Antibody variants against the ATP synthase epsilon chain of Chromobacterium violaceum

Target sequence: MSKMRVEVVSTEQLIFSGEAEFVVAPATEGEIGVYPQHVPLLTRIKPGVLRLKVPGTKEEVLVAVSGGMMEVQPSLITVLADTAIRGEDLDEARANEAKRAAEDALKHATDDMSTAKAHAALAVAIAELKTLDYLKKRAH

Starting antibody Fv, numbered sequentially along each chain: VH: QVQLVQSGAEVKKPGASVKVSCKAFGYIFTIDYIHWVRQAPGQGLEWVGWIRPKNGKTNYAQKFQGRVTMTRDTSISTAYMELSRLRSDDTAVYYCARGTLAGGYFEIWGQGTMVTVSS VL: DIQMTQSPSSVSASVGDRVTIACRASESIDDALNWYQQRPGKAPQLLIYAADYLQSGVPSRFSGSGSGTDFTLTINSLQPEDFATYYCQQYRNNRATFGGGTKLEIK

Modelled complex:
């Protein structure tokens, strides 16, 4: 069985460090699947769900990512996320509240700074809710 | 450099409680899970449970429900296991171990803490 | 709870022998099974994870096989340092269960 190392980092925080048989990432041009010994690649990621097939697991490990970059090497994938949280750490009530707050902030934004802050917050909430939706569908 | 260092040996009387600590070095404490595994003298390994340091969520083996409490202090990268209402068959070496997932494999183990329960 | 039955409970063998240790789960755990080696007075050490993945630094004479309910650890050409106790461990249900162990002794 082939495997590669995957590290997911946000700011100064390491979110996941381990092995995977494949990774599916929400690249800006569409979902991209990466298997071991993939040629070197650098791509931008958009808000969404990073999926990791860890050896011996039935279910994929999910990480909500708000954006960032993914660097692929033959035996190592590094995801430099703007923000990231593992699916098992998500709280649906908090994610829904964060989305509502971000939408409200965007509606009331009066300058470029406040608009950019609202969009960043919305990206986080969208990534989290997509990850929660994936988890619900997988469970049922 | 990655290691788990546990508190020293304990001697307790039946009915008492014991709290064992497990300090993590060389990695970010909140990224993974801490599992606790015990081994009575001359016996096999027995899983006690896990804690997720990031949020404090726990999962205990059925045998230990109601007697074990796992906690952590993220400011000092330390996990704790407290076992109450001790009896002589709780005499064992207690290990902490690091796992990437709630279920998974344990690459890094603490050195073990001997807990002796005797009159 | 998923039960793990490990056999035999002990094995006598000589340096150079091939040894096989079995582990059986009470229900399907797919490939969610690990093998550990424990030397006297030491913490266990991971040998094999996810049924057949060899942990980094473990000699290639160790191999794992199986899926579902029946799993095997094989040691080809035993060395003096291989005399220890071996444990299987399942992790399918976000919990862990160990087998009873197999003590490998020098003949």

Every structure and binding outcome here comes from computation, and none has been measured.

What happens with heavy-chain D32→L, replacing an aspartate that only grazes target R86? Predicted affinity falls sharply, so the start remains the working design. The variant cannot be placed reliably on the target. So faint a contact hardly explains the loss, though the aspartate may support its loop or offset nearby positive charge.

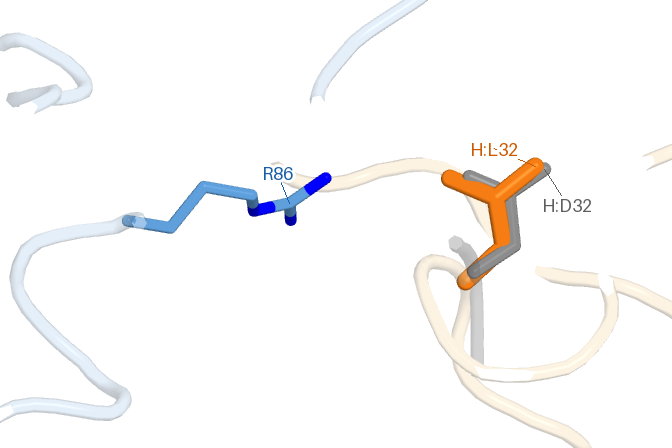
Heavy-chain D32→L is overlaid on the earlier pose near target R86, with the old side chain gray, the new one orange and the target blue. These views use one predicted model apiece and draw its polar contacts as dashes; the text counts only contacts that most of the models share.

Light-chain R92 rests against target K58, bringing two positive charges together. How does R92→Y fare? It is predicted to bind more tightly and becomes the working design. Tyrosine still lies against K58, probably preserving the packing while removing the repulsion.

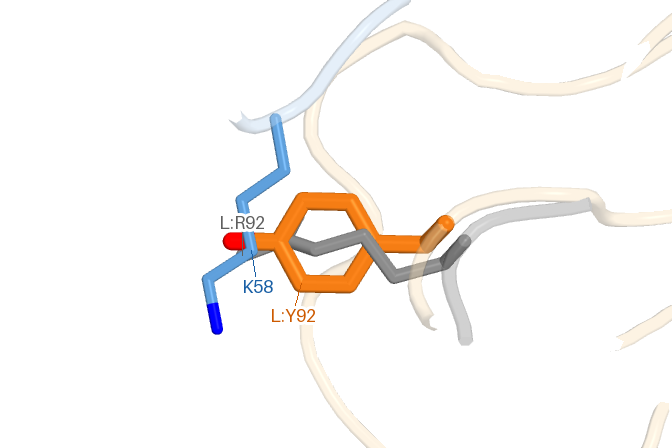
Light-chain R92→Y is shown beside target K58.

Heavy-chain L101 nestles against target V54 and V61. What should we expect from L101→P? Predicted affinity rises, and the replacement is kept. Proline contacts target F16 instead. Heavy-chain R52 gains packing against target E88 and light-chain N93 a hydrogen bond to target K58, while light-chain contacts with target K3 and G56 are lost. The rigid ring may both suit the aromatic F16 and steady the loop.

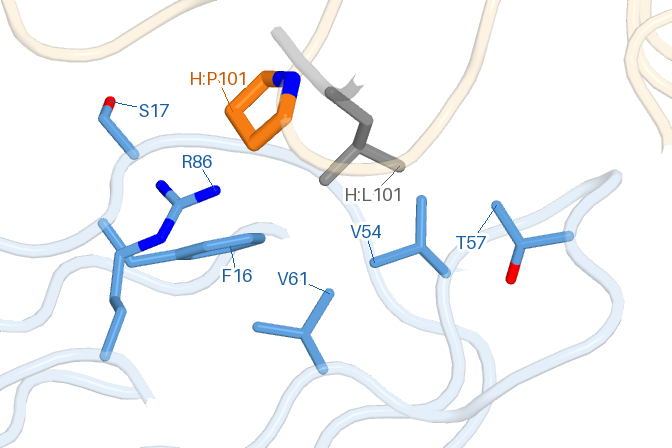
Heavy-chain L101→P is shown among target residues including F16, V54 and V61.

Light-chain Y92 now leans on target K58. What does an opposite charge, Y92→E, do there? The modelled interaction gets weaker, and tyrosine stays. Glutamate does form a salt bridge with K58, whose hydrogen bond shifts from light-chain N93 to the backbone of light-chain S28. The charge pair may not repay the cost of shedding water and giving up the aromatic surface.

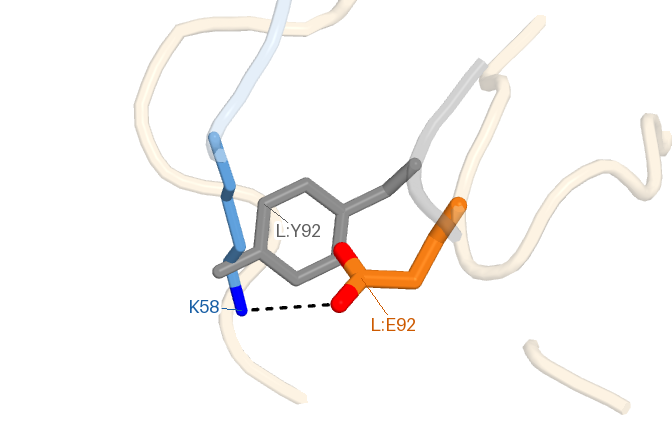
Light-chain Y92→E appears with target K58.

What if heavy-chain P101, lying against target F16, becomes flexible and polar through P101→Q? Predicted binding is greatly reduced, so proline is retained. Glutamine reaches target V54, T57 and V61, while heavy-chain R52 loses its packing and salt bridge with target E88. Leucine and glutamine both contact the valines and both trail proline, which suggests that loop shape or the F16 contact matters more.

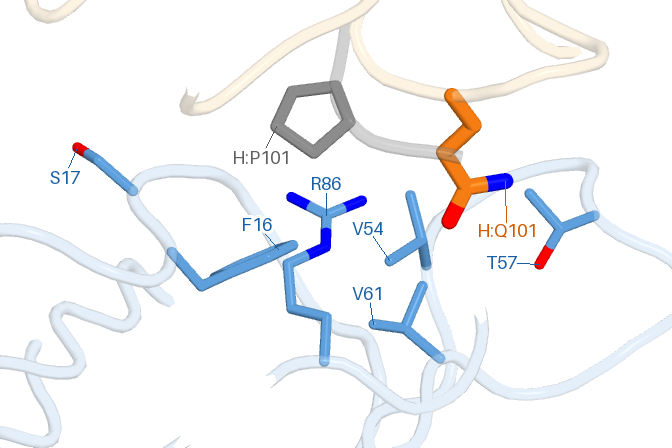
Heavy-chain P101→Q is drawn with target residues including F16, V54, T57 and V61.

Heavy-chain G103 has no lasting target contact, and light-chain A32 sits against target G56. What comes of heavy-chain G103→L + light-chain A32→E? The pair is predicted to bind far more weakly and is set aside. No dependable pose emerges. Enlarging small residues could crowd the interface or distort a loop, but this step cannot tell us which replacement is responsible.

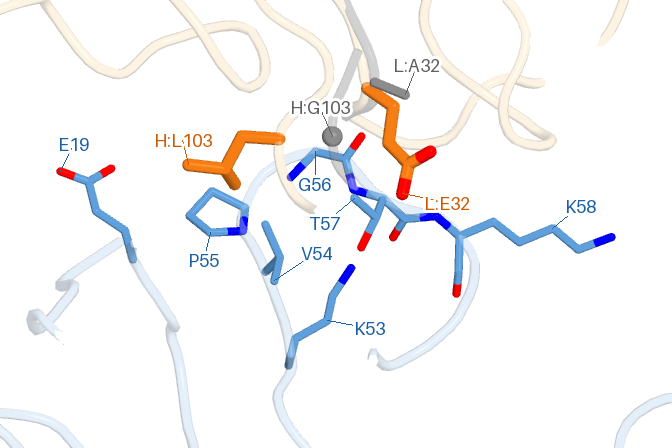
Heavy-chain G103→L + light-chain A32→E is overlaid on the earlier pose near target E19 and K53 through K58.

Heavy-chain R52 forms salt bridges with target E88 and D89, yet lies near the like charge of target R86. Which way does R52→T tip the balance? Predicted affinity drops steeply, and arginine stays. The variant's placement is uncertain, but a short, neutral threonine cannot make those bridges, which likely outweigh the repulsion.

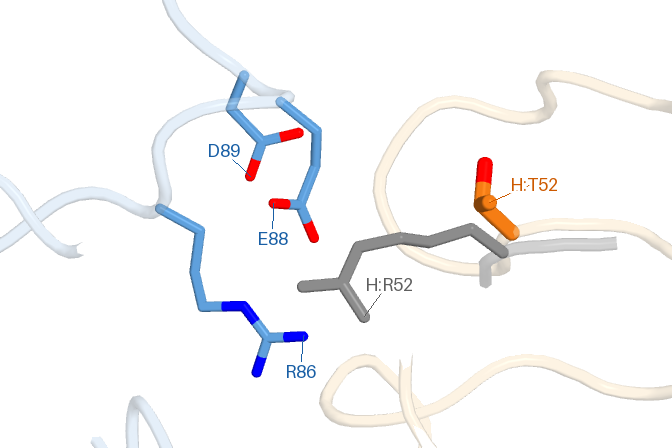
Heavy-chain R52→T is shown with target R86, E88 and D89.

Suppose the charge facing target E88 and D89 stays positive, while the alanine touching target P55 grows. How does heavy-chain R52→K + light-chain A50→M do? The modelled interaction gets much weaker, and neither replacement is kept. There is no trustworthy pose to inspect. Lysine may lack arginine's reach and hydrogen-bonding geometry, methionine may crowd P55, or both.

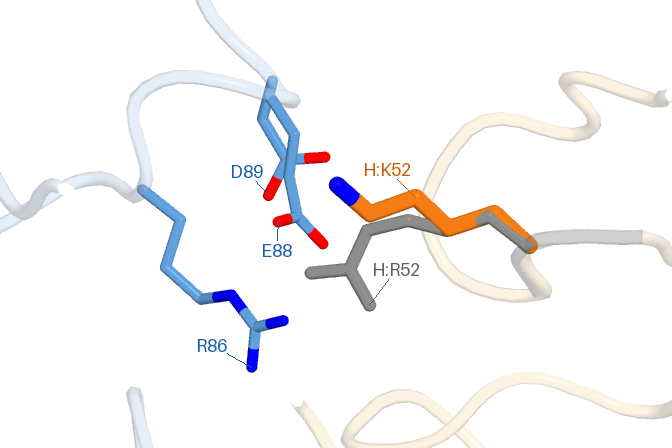
Heavy-chain R52→K is overlaid on the earlier pose beside target R86, E88 and D89.

Light-chain A50 touches target P55, while light-chain Y53 lies across target M1, K3 and P55 and hydrogen-bonds to E21 and the M1 backbone. What follows from A50→I + Y53→T? Predicted binding is much reduced, leaving the working design as it was. Isoleucine contacts target P55 and G56, but threonine merely brushes K3. Losing the tyrosine's network is a plausible cause, although the replacements are not tested separately.

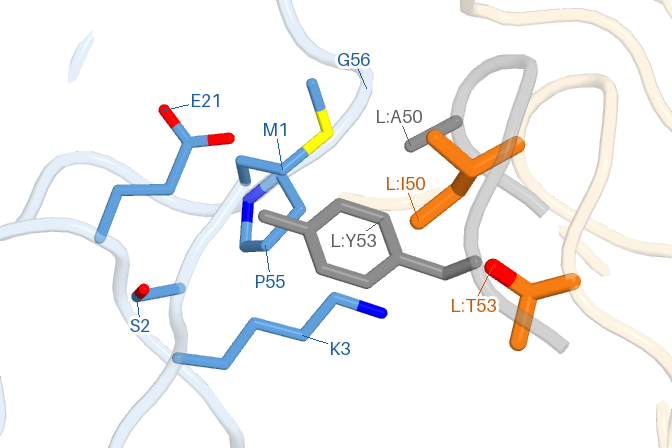
Light-chain A50→I + Y53→T appears with target residues including M1, K3, E21, P55 and G56.

Heavy-chain R52 has both the positive R86 and the negative E88 and D89 as target neighbours. What does reversing its charge with R52→E bring? Predicted affinity falls a long way, so arginine again remains. No reliable pose results, and repulsion from the acidic pair presumably exceeds any attraction to R86.

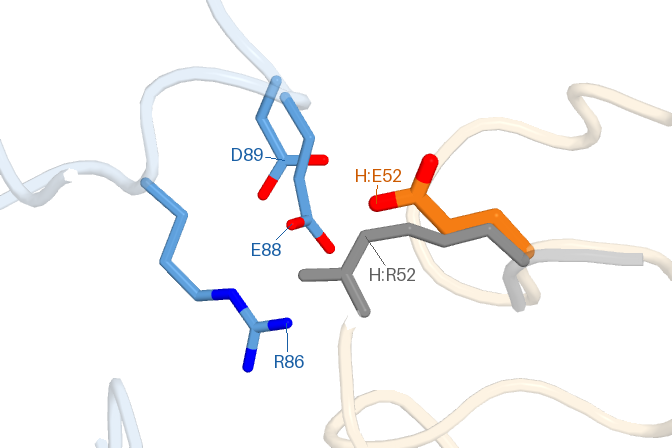
Heavy-chain R52→E is overlaid on the earlier pose with target R86, E88 and D89.

Heavy-chain I31 fits against the hydrophobic target residues L14 and I15. How does an aromatic ring, I31→Y, compare? This variant is predicted to bind much more weakly and is dropped. Tyrosine touches target L14, F16 and S17 and hydrogen-bonds to the S17 backbone, but leaves I15. The new contacts apparently cannot replace the fit of a compact, branched side chain.

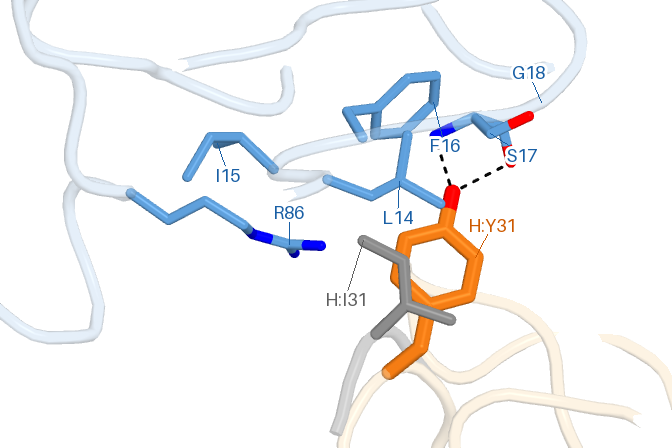
Heavy-chain I31→Y is shown with target L14 through G18 and R86.

And what of heavy-chain I31→W, at that same contact with target L14 and I15? The modelled interaction weakens greatly, and isoleucine stays. The tryptophan variant has no convincing placement. Taken together, the two aromatic replacements suggest that this site has little room for bulk.

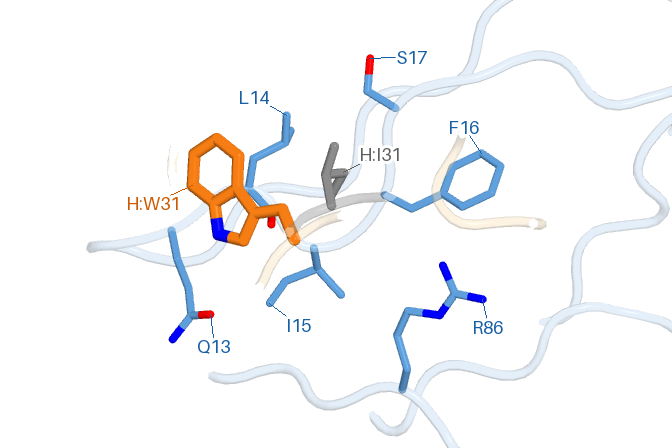
Heavy-chain I31→W is drawn with target Q13 through S17 and R86.

Heavy-chain Y105 skims target E19 and P55, and light-chain D52 makes no consistent contact. Where does heavy-chain Y105→F + light-chain D52→E lead? Predicted binding is reduced, and the pair is not carried forward. Phenylalanine keeps only the faint P55 contact, while glutamate gains a hydrogen bond to the backbone of target M1. The missing hydroxyl might matter, but the contacts do not clearly explain the result.

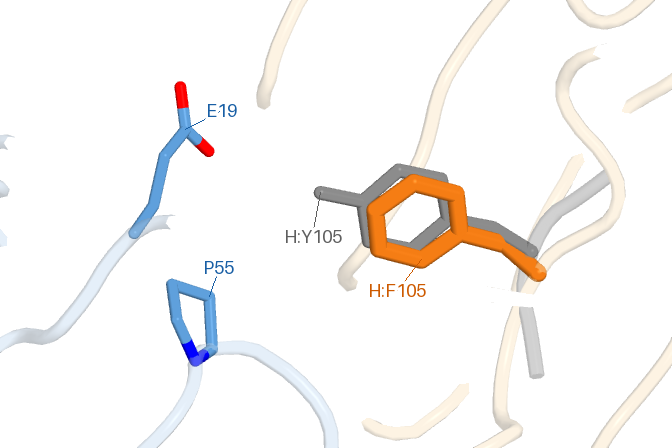
Heavy-chain Y105→F appears beside target E19 and P55.

Heavy-chain A102 rests on target T57, while light-chain D52 still lacks a regular partner. What is the effect of heavy-chain A102→G + light-chain D52→S? Predicted binding is improved, and both replacements join the working design. Glycine lightly touches target T57, V61 and R86, serine makes no lasting contact, and heavy-chain K54 now settles against target D89. Extra backbone freedom or the removal of a negative charge could help, but neither replacement can be credited alone.

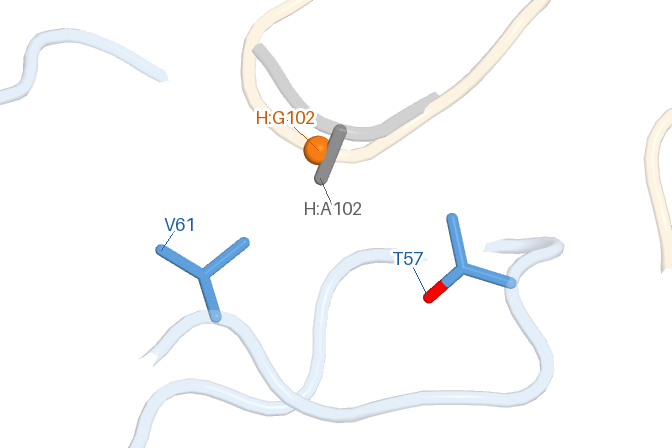
Heavy-chain A102→G is shown with target T57 and V61.

The best design of the series thus carries heavy-chain L101→P + A102→G and light-chain D52→S + R92→Y. It is predicted to bind far more tightly than the start, with a confidently modelled interface.

Its sequence: VH: QVQLVQSGAEVKKPGASVKVSCKAFGYIFTIDYIHWVRQAPGQGLEWVGWIRPKNGKTNYAQKFQGRVTMTRDTSISTAYMELSRLRSDDTAVYYCARGTPGGGYFEIWGQGTMVTVSS VL: DIQMTQSPSSVSASVGDRVTIACRASESIDDALNWYQQRPGKAPQLLIYAASYLQSGVPSRFSGSGSGTDFTLTINSLQPEDFATYYCQQYYNNRATFGGGTKLEIK

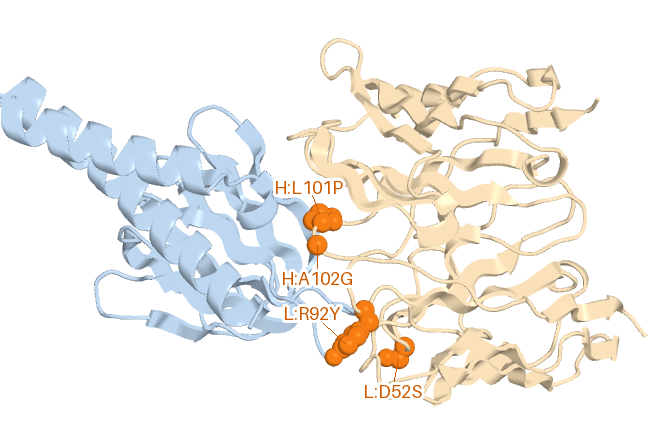
The whole final complex shows the target in pale blue and the binder in pale orange, with side chains that differ from the start as orange spheres.

So what does this target want? On the heavy chain, the predictions favor arginine at 52 to pair with target E88 and D89, isoleucine at 31 against target L14 to F16, and proline at 101 against target F16. They also prefer aspartate over leucine at heavy-chain 32. On the light chain, they favor an uncharged tyrosine at 92 beside target K58. Evidence from paired replacements supports keeping light-chain Y53 across target M1, K3, E21 and P55, keeping light-chain A32 and A50 small beside target G56 and P55, and combining heavy-chain G102 with light-chain S52.

The predictions disfavor large aromatics at heavy-chain 31, loss of the arginine at heavy-chain 52, glutamine at heavy-chain 101, and either charge tried at light-chain 92. An added salt bridge or hydrogen bond does not guarantee higher predicted affinity, so weigh each new contact against the fit it replaces.